The target is a bacterial polymerase nucleotidyl transferase domain-containing protein.

Target sequence: MMQLSFRILLMTMRPSVALHARRYAVLAATQRFGVSNPRVFGSVLRGTDTEGSDLDLLVDAKPGTTLFDLGGLKDELEEALGITVDVLTPADLPAKFRAAVLAEARAI

Starting nanobody (VHH), numbered sequentially along the chain: EVQLVESGGGLVQPGRSLTLSCAASGFISSNDVDGWYRQAPGKQRELVAAIFFSYTDYADSVKGRFTISRDNAKNSIYLQMNSLRPEDTALYYCARVVVRNGEIVYTYWGQGTQVTVSS

Modelled complex:
Amino acid sequence: MMQLSFRILLMTMRPSVALHARRYAVLAATQRFGVSNPRVFGSVLRGTDTEGSDLDLLVDAKPGTTLFDLGGLKDELEEALGITVDVLTPADLPAKFRAAVLAEARAI
Amino acid sequence: EVQLVESGGGLVQPGRSLTLSCAASGFISSNDVDGWYRQAPGKQRELVAAIFFSYTDYADSVKGRFTISRDNAKNSIYLQMNSLRPEDTALYYCARVVVRNGEIVYTYWGQGTQVTVSS
């Protein structure tokens, strides 16, 4: 009963709070999945994230990193953080918005 | 497989405000660019506003008057239209633009909601 209530509270945390609590686990996962330079953008970066927001990550894919690797990273982070996580590379960004996202994103 | 349903259109007087809503269903991708387009009689459909995460872009004719927003938890897109003018009269469409490798591969369209600005 107490453990279920605590898990429910964790699952409703803001992504910025969840990331802060689990920062080293996130960094370790990015290394295991062959990506580098993990950055946040979107609502977490701006401090406007709420309960139910996504954690938006921008990563650099190393040569040989596949879409399956990025999907695996997303899945591991969602399990570890209890929130929805988006994992994008610069090439995934729409051309219209790419420069703005890249200029603003900050390292975790 | 994505369906978009617009609502909130209507007849309003010049200078008034309206909020358009777009409920999206089906598959959700965080990489989508959502937008509002409009088409007045005898004119080509034009982009009004686009949103990608928290980044926005607007047609020059609506800057400062219209605000696009997105609620990912509700899978909904909004257009706040302030200081409406008769030239804003059009059928307004919600769109979800699928982008892969920086390129548009599909656009999903709603059926449109009519906005009429008349005294």

All structures and effects on binding here are computed, reflecting how a predictive model judges each interface, and none is measured.

The first mutant carries F53R in CDR2, and the modelled interface improves. The phenylalanine lies against target F41, D56 and L88. Arginine gives up L88, keeps the other two contacts and forms salt bridges with target D56 and D86, while binder Y55 gains a hydrogen bond to the backbone of target G42. A positive charge probably suits this acidic patch better than a neutral ring does. This mutant becomes the working design.

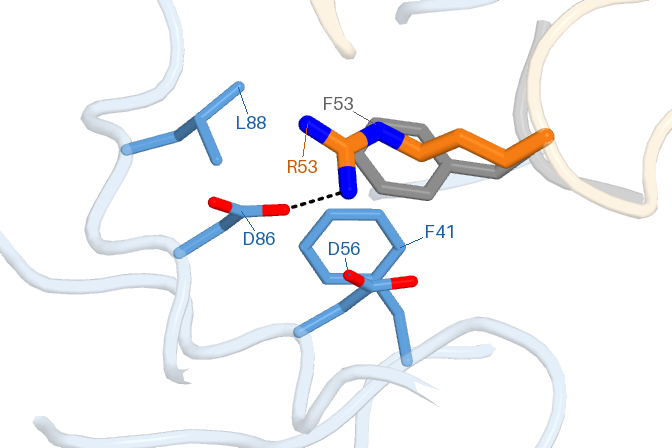
F53R beside target F41, D56, D86 and L88, with the old side chain in gray, the new one in orange and target residues in blue. In every panel, a dashed line is a polar contact in that particular model; some don't hold up in repeat predictions, and the text doesn't count them.

With I51Y, also in CDR2, the modelled interface improves. Either side chain only grazes target F97, so the direct contacts do not explain the gain. Elsewhere, binder S30 and R53 settle against target D86, and binder Y55 loses contact with target F41. The working design takes up I51Y.

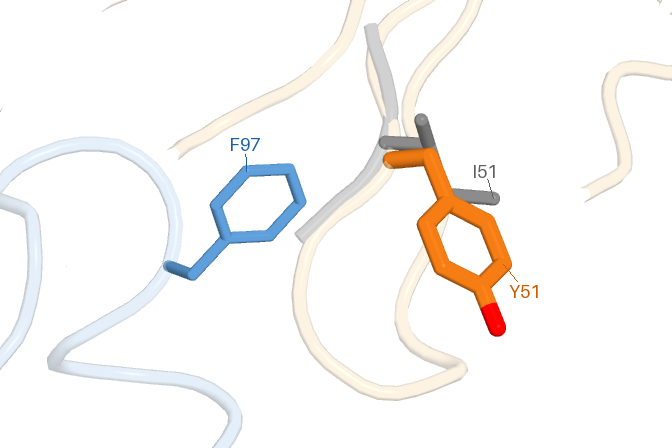
I51Y shown with target F97.

The CDR1 swap V33I leaves the modelled interface about the same. Valine and isoleucine both rest on target P94 and F97, and the extra carbon finds no new partner on this nonpolar surface. The working design keeps V33.

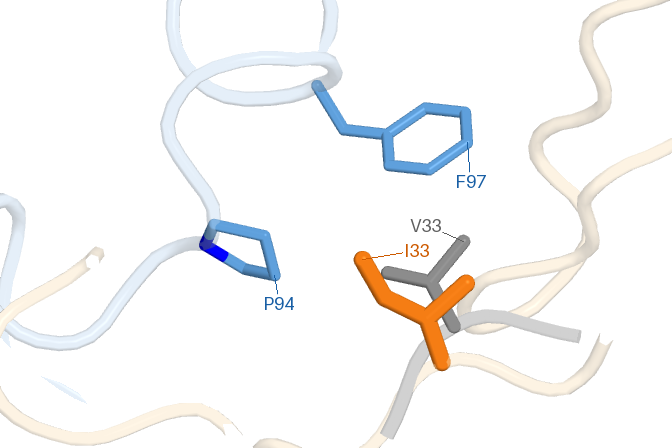
V33I next to target P94 and F97.

F52I in CDR2 makes the modelled interface deteriorate sharply. The phenylalanine covers a hydrophobic patch formed by target L93, P94 and F97, whereas the mutant cannot be placed reliably on the target and has no contacts to compare. Isoleucine is hydrophobic too, so shape is a likelier cause: a side chain that branches right next to the backbone may fit poorly here. F52 stays.

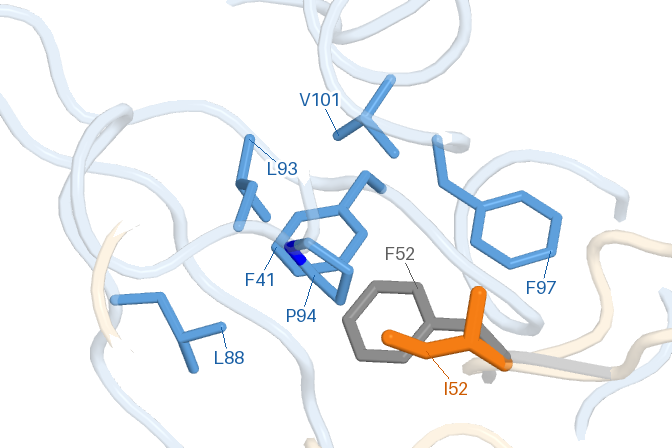
F52I laid onto the earlier design's pose, among target F41, L88, L93, P94, F97 and V101.

The next mutant combines Y51I and S54V in CDR2, and the modelled interface improves. Position 51, back to isoleucine, still only brushes target F97. At position 54, serine's hydrogen bond to the backbone of target S43 gives way to valine packing against target G42, S43 and R46, and the binder's backbone hydrogen bond to R46 survives. Among other shifts, binder S30 gains a hydrogen bond to target D86, and binder N31 gains one to the backbone of target D92. The added packing is a plausible cause, although neither swap is tested alone in this background. Both enter the working design.

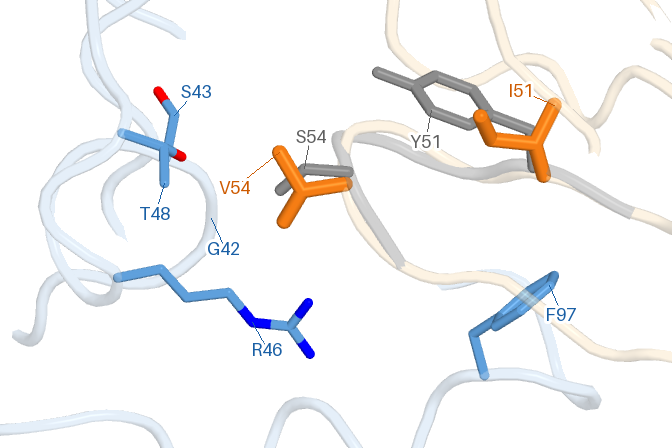
S54V and Y51I with target G42, S43, R46, T48 and F97.

Pairing S30T in CDR1 with D57Q in CDR2 has no clear effect on the modelled interface. Threonine preserves serine's hydrogen bond to target D86. Glutamine trades aspartate's salt bridge with target K96 for packing against that lysine and a hydrogen bond to its backbone, and it stays in contact with target F97. The new interactions may roughly make up for the old one. Neither swap is kept.

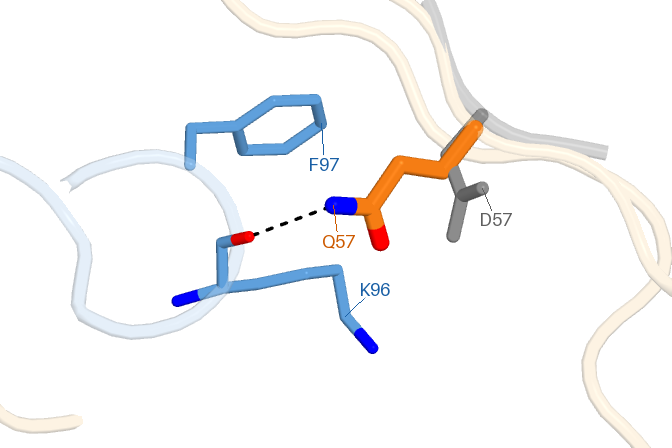
D57Q beside target K96 and F97.

When V33I in CDR1 comes together with V97D in CDR3, the modelled interface improves. I33 meets target P94 and F97 just as valine does, and binder position 97 has no lasting contact with the target before or after. Binder N31 loses its hydrogen bond to target D92, and binder R53 loses its packing against target D86, so the contacts offer no explanation. V33I alone is neutral in an earlier background, which leaves open whether V97D or the combination is responsible. Both swaps are carried forward.

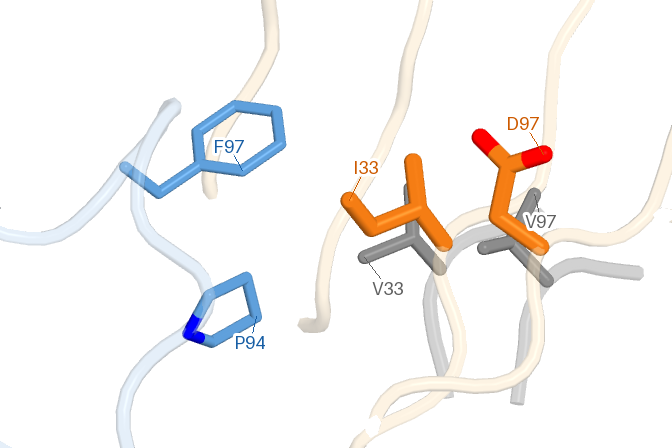
V33I and V97D, with target P94 and F97.

V54G and D57L are made together in CDR2, and the modelled interface deteriorates. Glycine loses valine's packing against target G42, S43 and R46 along with the backbone hydrogen bond, leaving only a faint contact with R46. Binder Y55 also stops packing against target G42. Leucine lies along target K96 and F97 but cannot form aspartate's salt bridge. This mutant alone does not show which loss matters, and neither swap is adopted.

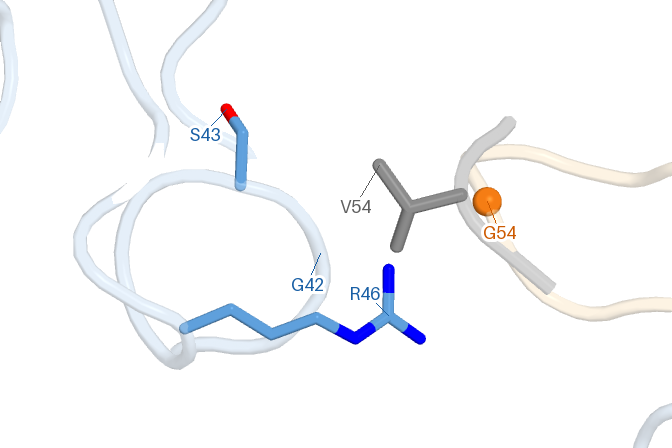
V54G near target G42, S43 and R46.

With V54Y, the modelled interface deteriorates severely. Tyrosine still meets target G42 and S43, but valine's packing against target R46 and its backbone hydrogen bond to that residue are both gone. Binder Y55 again loses its packing against target G42. The ring is probably too large to let this stretch of CDR2 sit as it does with valine. The working design retains V54.

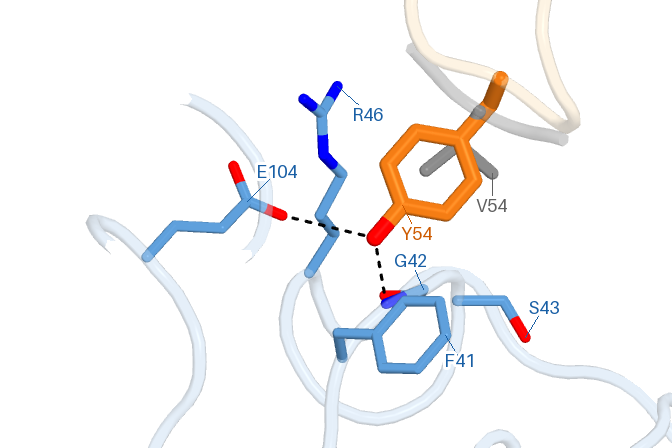
V54Y among target F41, G42, S43, R46 and E104.

The CDR2 swap T56W causes the modelled interface to deteriorate. Threonine only skims target F97, and tryptophan adds no more than a glancing contact with target R46. No contact is lost, so the cause is unclear, though the large ring may be hard to accommodate between binder Y55 and D57. T56 remains.

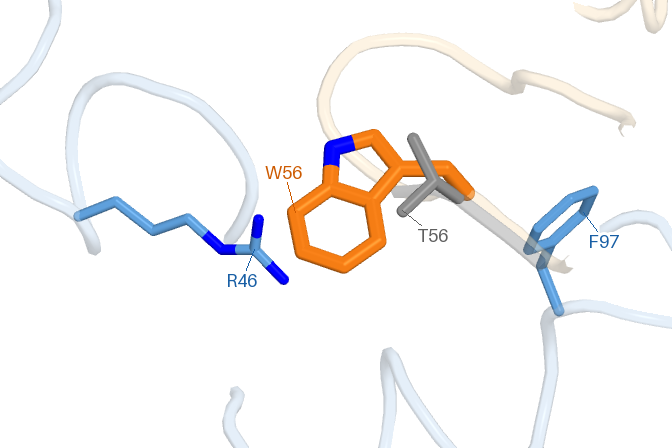
T56W shown with target R46 and F97.

For D57L on its own, the modelled interface holds steady. The salt bridge with target K96 is replaced by packing against that lysine, and the contact with target F97 persists. Binder I33 now also reaches target K96, and binder A50 reaches target F97. The charge pair therefore appears replaceable, which points to V54G as the likely liability in the earlier V54G and D57L mutant. The working design keeps D57.

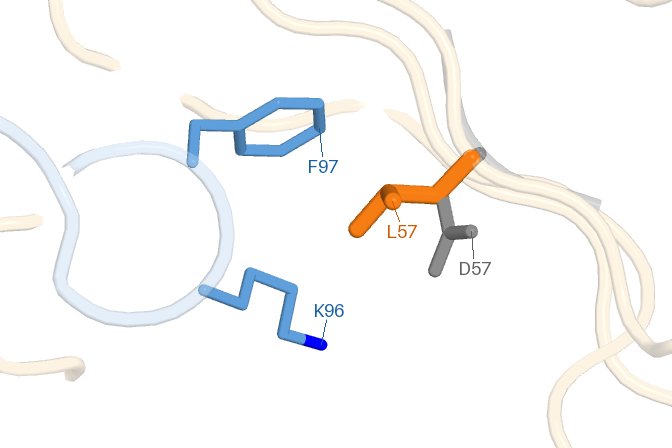
D57L next to target K96 and F97.

I51L in CDR2 makes little difference to the modelled interface. Leucine, like isoleucine, has only marginal contact with target F97, so moving the branch point presumably alters little that the target can sense. The swap is not carried forward.

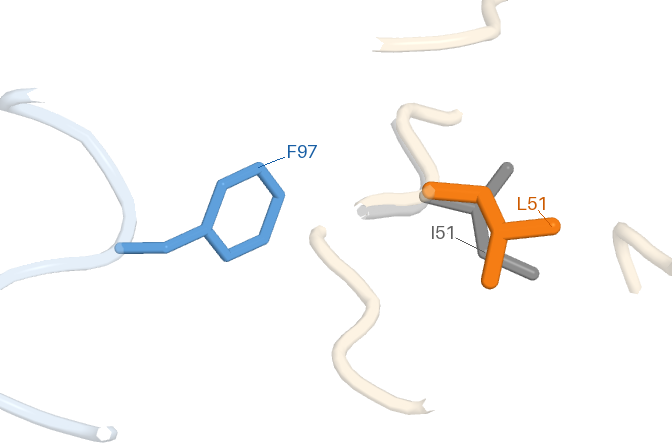
I51L with target F97.

After S30G in CDR1, the modelled interface is essentially unchanged. Serine's hydrogen bond to target D86 disappears, and glycine makes no stable contact in its place. Binder R53, already salt-bridged to D86, now packs against it as well, which may be why the hydroxyl can be spared. S30 stays in the working design.

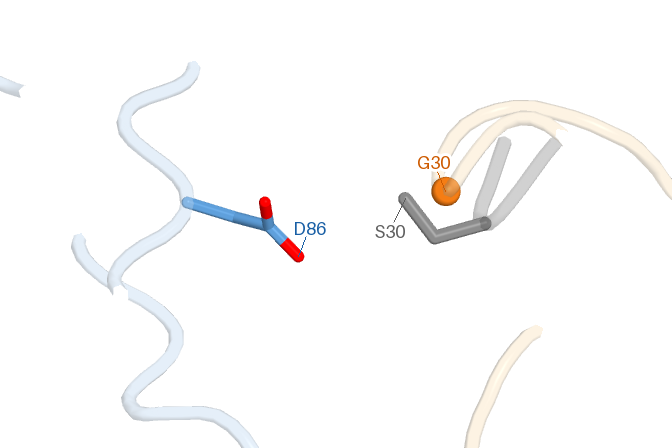
S30G beside target D86.

Another mutant joins F52H in CDR2 to G102Y in CDR3, and the modelled interface deteriorates greatly. In the working design, F52 sits on target L93, P94 and F97, while G102 makes backbone-to-backbone hydrogen bonds with target A91 and A95. The mutant yields no trustworthy bound arrangement. Histidine may be too polar for the hydrophobic patch, and tyrosine may obstruct the close backbone approach that glycine allows, but the two effects cannot be separated. Both swaps are dropped.

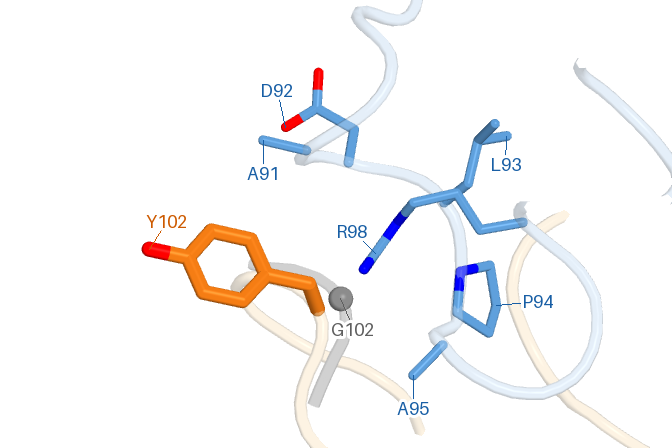
G102Y with target A91, D92, L93, P94, A95 and R98.

N31I in CDR1 plus F52V in CDR2 brings a large deterioration in the modelled interface. Asparagine only brushes target L88, D92 and P94, and isoleucine makes firmer contact with L88 and P94. Valine at 52, however, reaches only target F97, losing the phenylalanine's contacts with target L93 and P94. That loss is a reasonable suspect given the F52I result, though a contribution from N31I cannot be excluded. The working design takes neither swap.

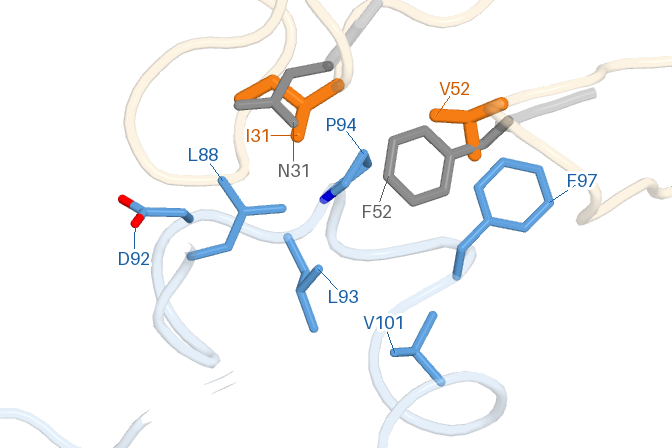
F52V and N31I among target L88, D92, L93, P94, F97 and V101.

With F52L, the modelled interface stays about level. Leucine lets go of target L93 but holds P94 and F97, and binder N31 gains a hydrogen bond to the backbone of target D92. An aromatic ring thus seems unnecessary. Leucine, like phenylalanine, branches one carbon farther from the backbone than isoleucine or valine, which may let it lie across the patch in a similar way. F52 is retained.

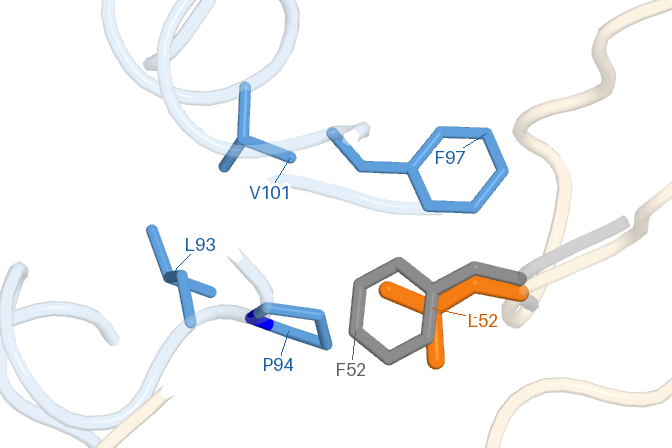
F52L beside target L93, P94, F97 and V101.

The CDR3 swap N101R leaves the modelled interface much as it is. Asparagine lies at the fringe of target A91 and D92, and arginine adds only a light touch on target L67. Despite the nearby aspartate, no salt bridge forms, in contrast to arginine at binder position 53. The working design keeps N101.

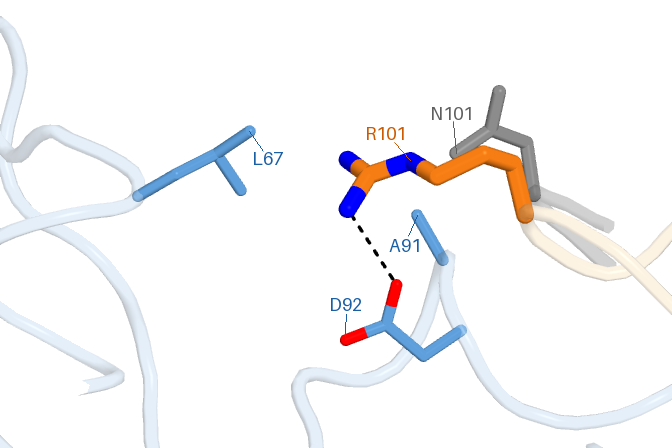
N101R near target L67, A91 and D92.

D97Q in CDR3 produces no appreciable change in the modelled interface. Neither aspartate nor glutamine engages the target consistently. This suggests that the earlier gain from V33I with V97D does not depend on a negative charge at binder position 97. D97 stays.

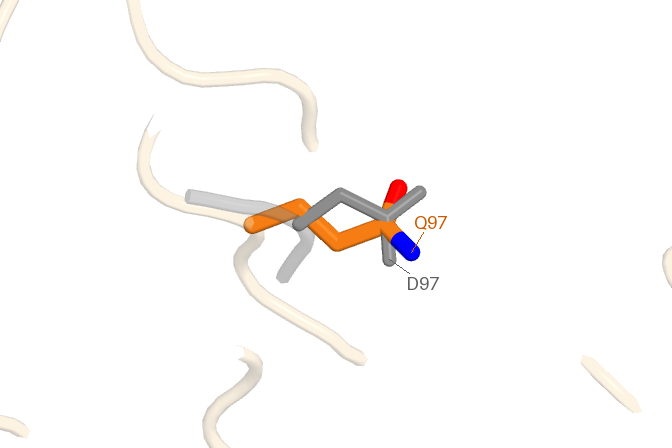
D97Q, with no target residue close enough to be drawn.

The best design overall is the working design produced by the V33I and V97D mutant. It differs from the start by V33I, F53R, S54V and V97D, with position 51 back at its original isoleucine. Its interface is predicted with confidence and is far better than the starting one in the model.

Final sequence: EVQLVESGGGLVQPGRSLTLSCAASGFISSNDIDGWYRQAPGKQRELVAAIFRVYTDYADSVKGRFTISRDNAKNSIYLQMNSLRPEDTALYYCARDVVRNGEIVYTYWGQGTQVTVSS

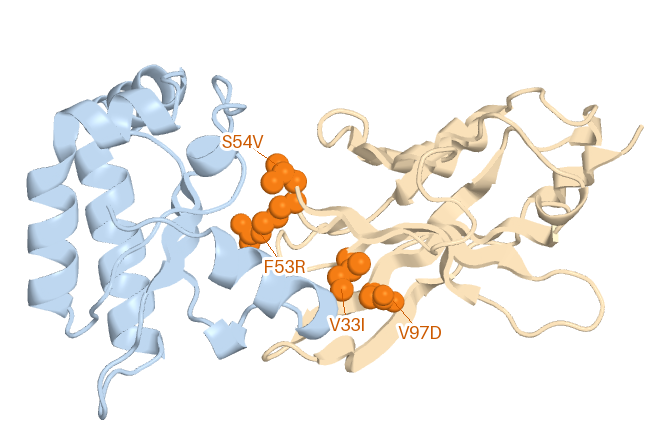
The whole final complex, with the target in pale blue, the binder in pale orange and the side chains that differ from the start as orange spheres.

The predictions favor a binder whose CDR2 carries most of the interface. At binder position 52 they favor phenylalanine or leucine over the hydrophobic patch around target P94 and F97. Position 53 does better with arginine, which pairs with target D56 and D86. Position 54 suits a compact side chain such as valine, which fits against target G42, S43 and R46 while preserving the backbone hydrogen bond to R46. Binder Y55 is never varied, but it makes broad contact and hydrogen-bonds to target G42 and E104. Around this core, binder I33 and V99 supply nonpolar contact with target P94, and the backbone of binder G102 pairs with target A91 and A95.

There is more freedom at binder positions 30, 57 and 101, where the swaps tried make little difference even when they remove a hydrogen bond or salt bridge. Binder position 97 accepts aspartate or glutamine. Both it and position 51 figure in improved mutants despite little or no target contact, so their roles remain unexplained.

The predictions argue against isoleucine at binder position 52, tyrosine and probably glycine at 54, and tryptophan at 56. Valine or histidine at 52 and tyrosine at 102 also call for caution, although each is seen only alongside another swap.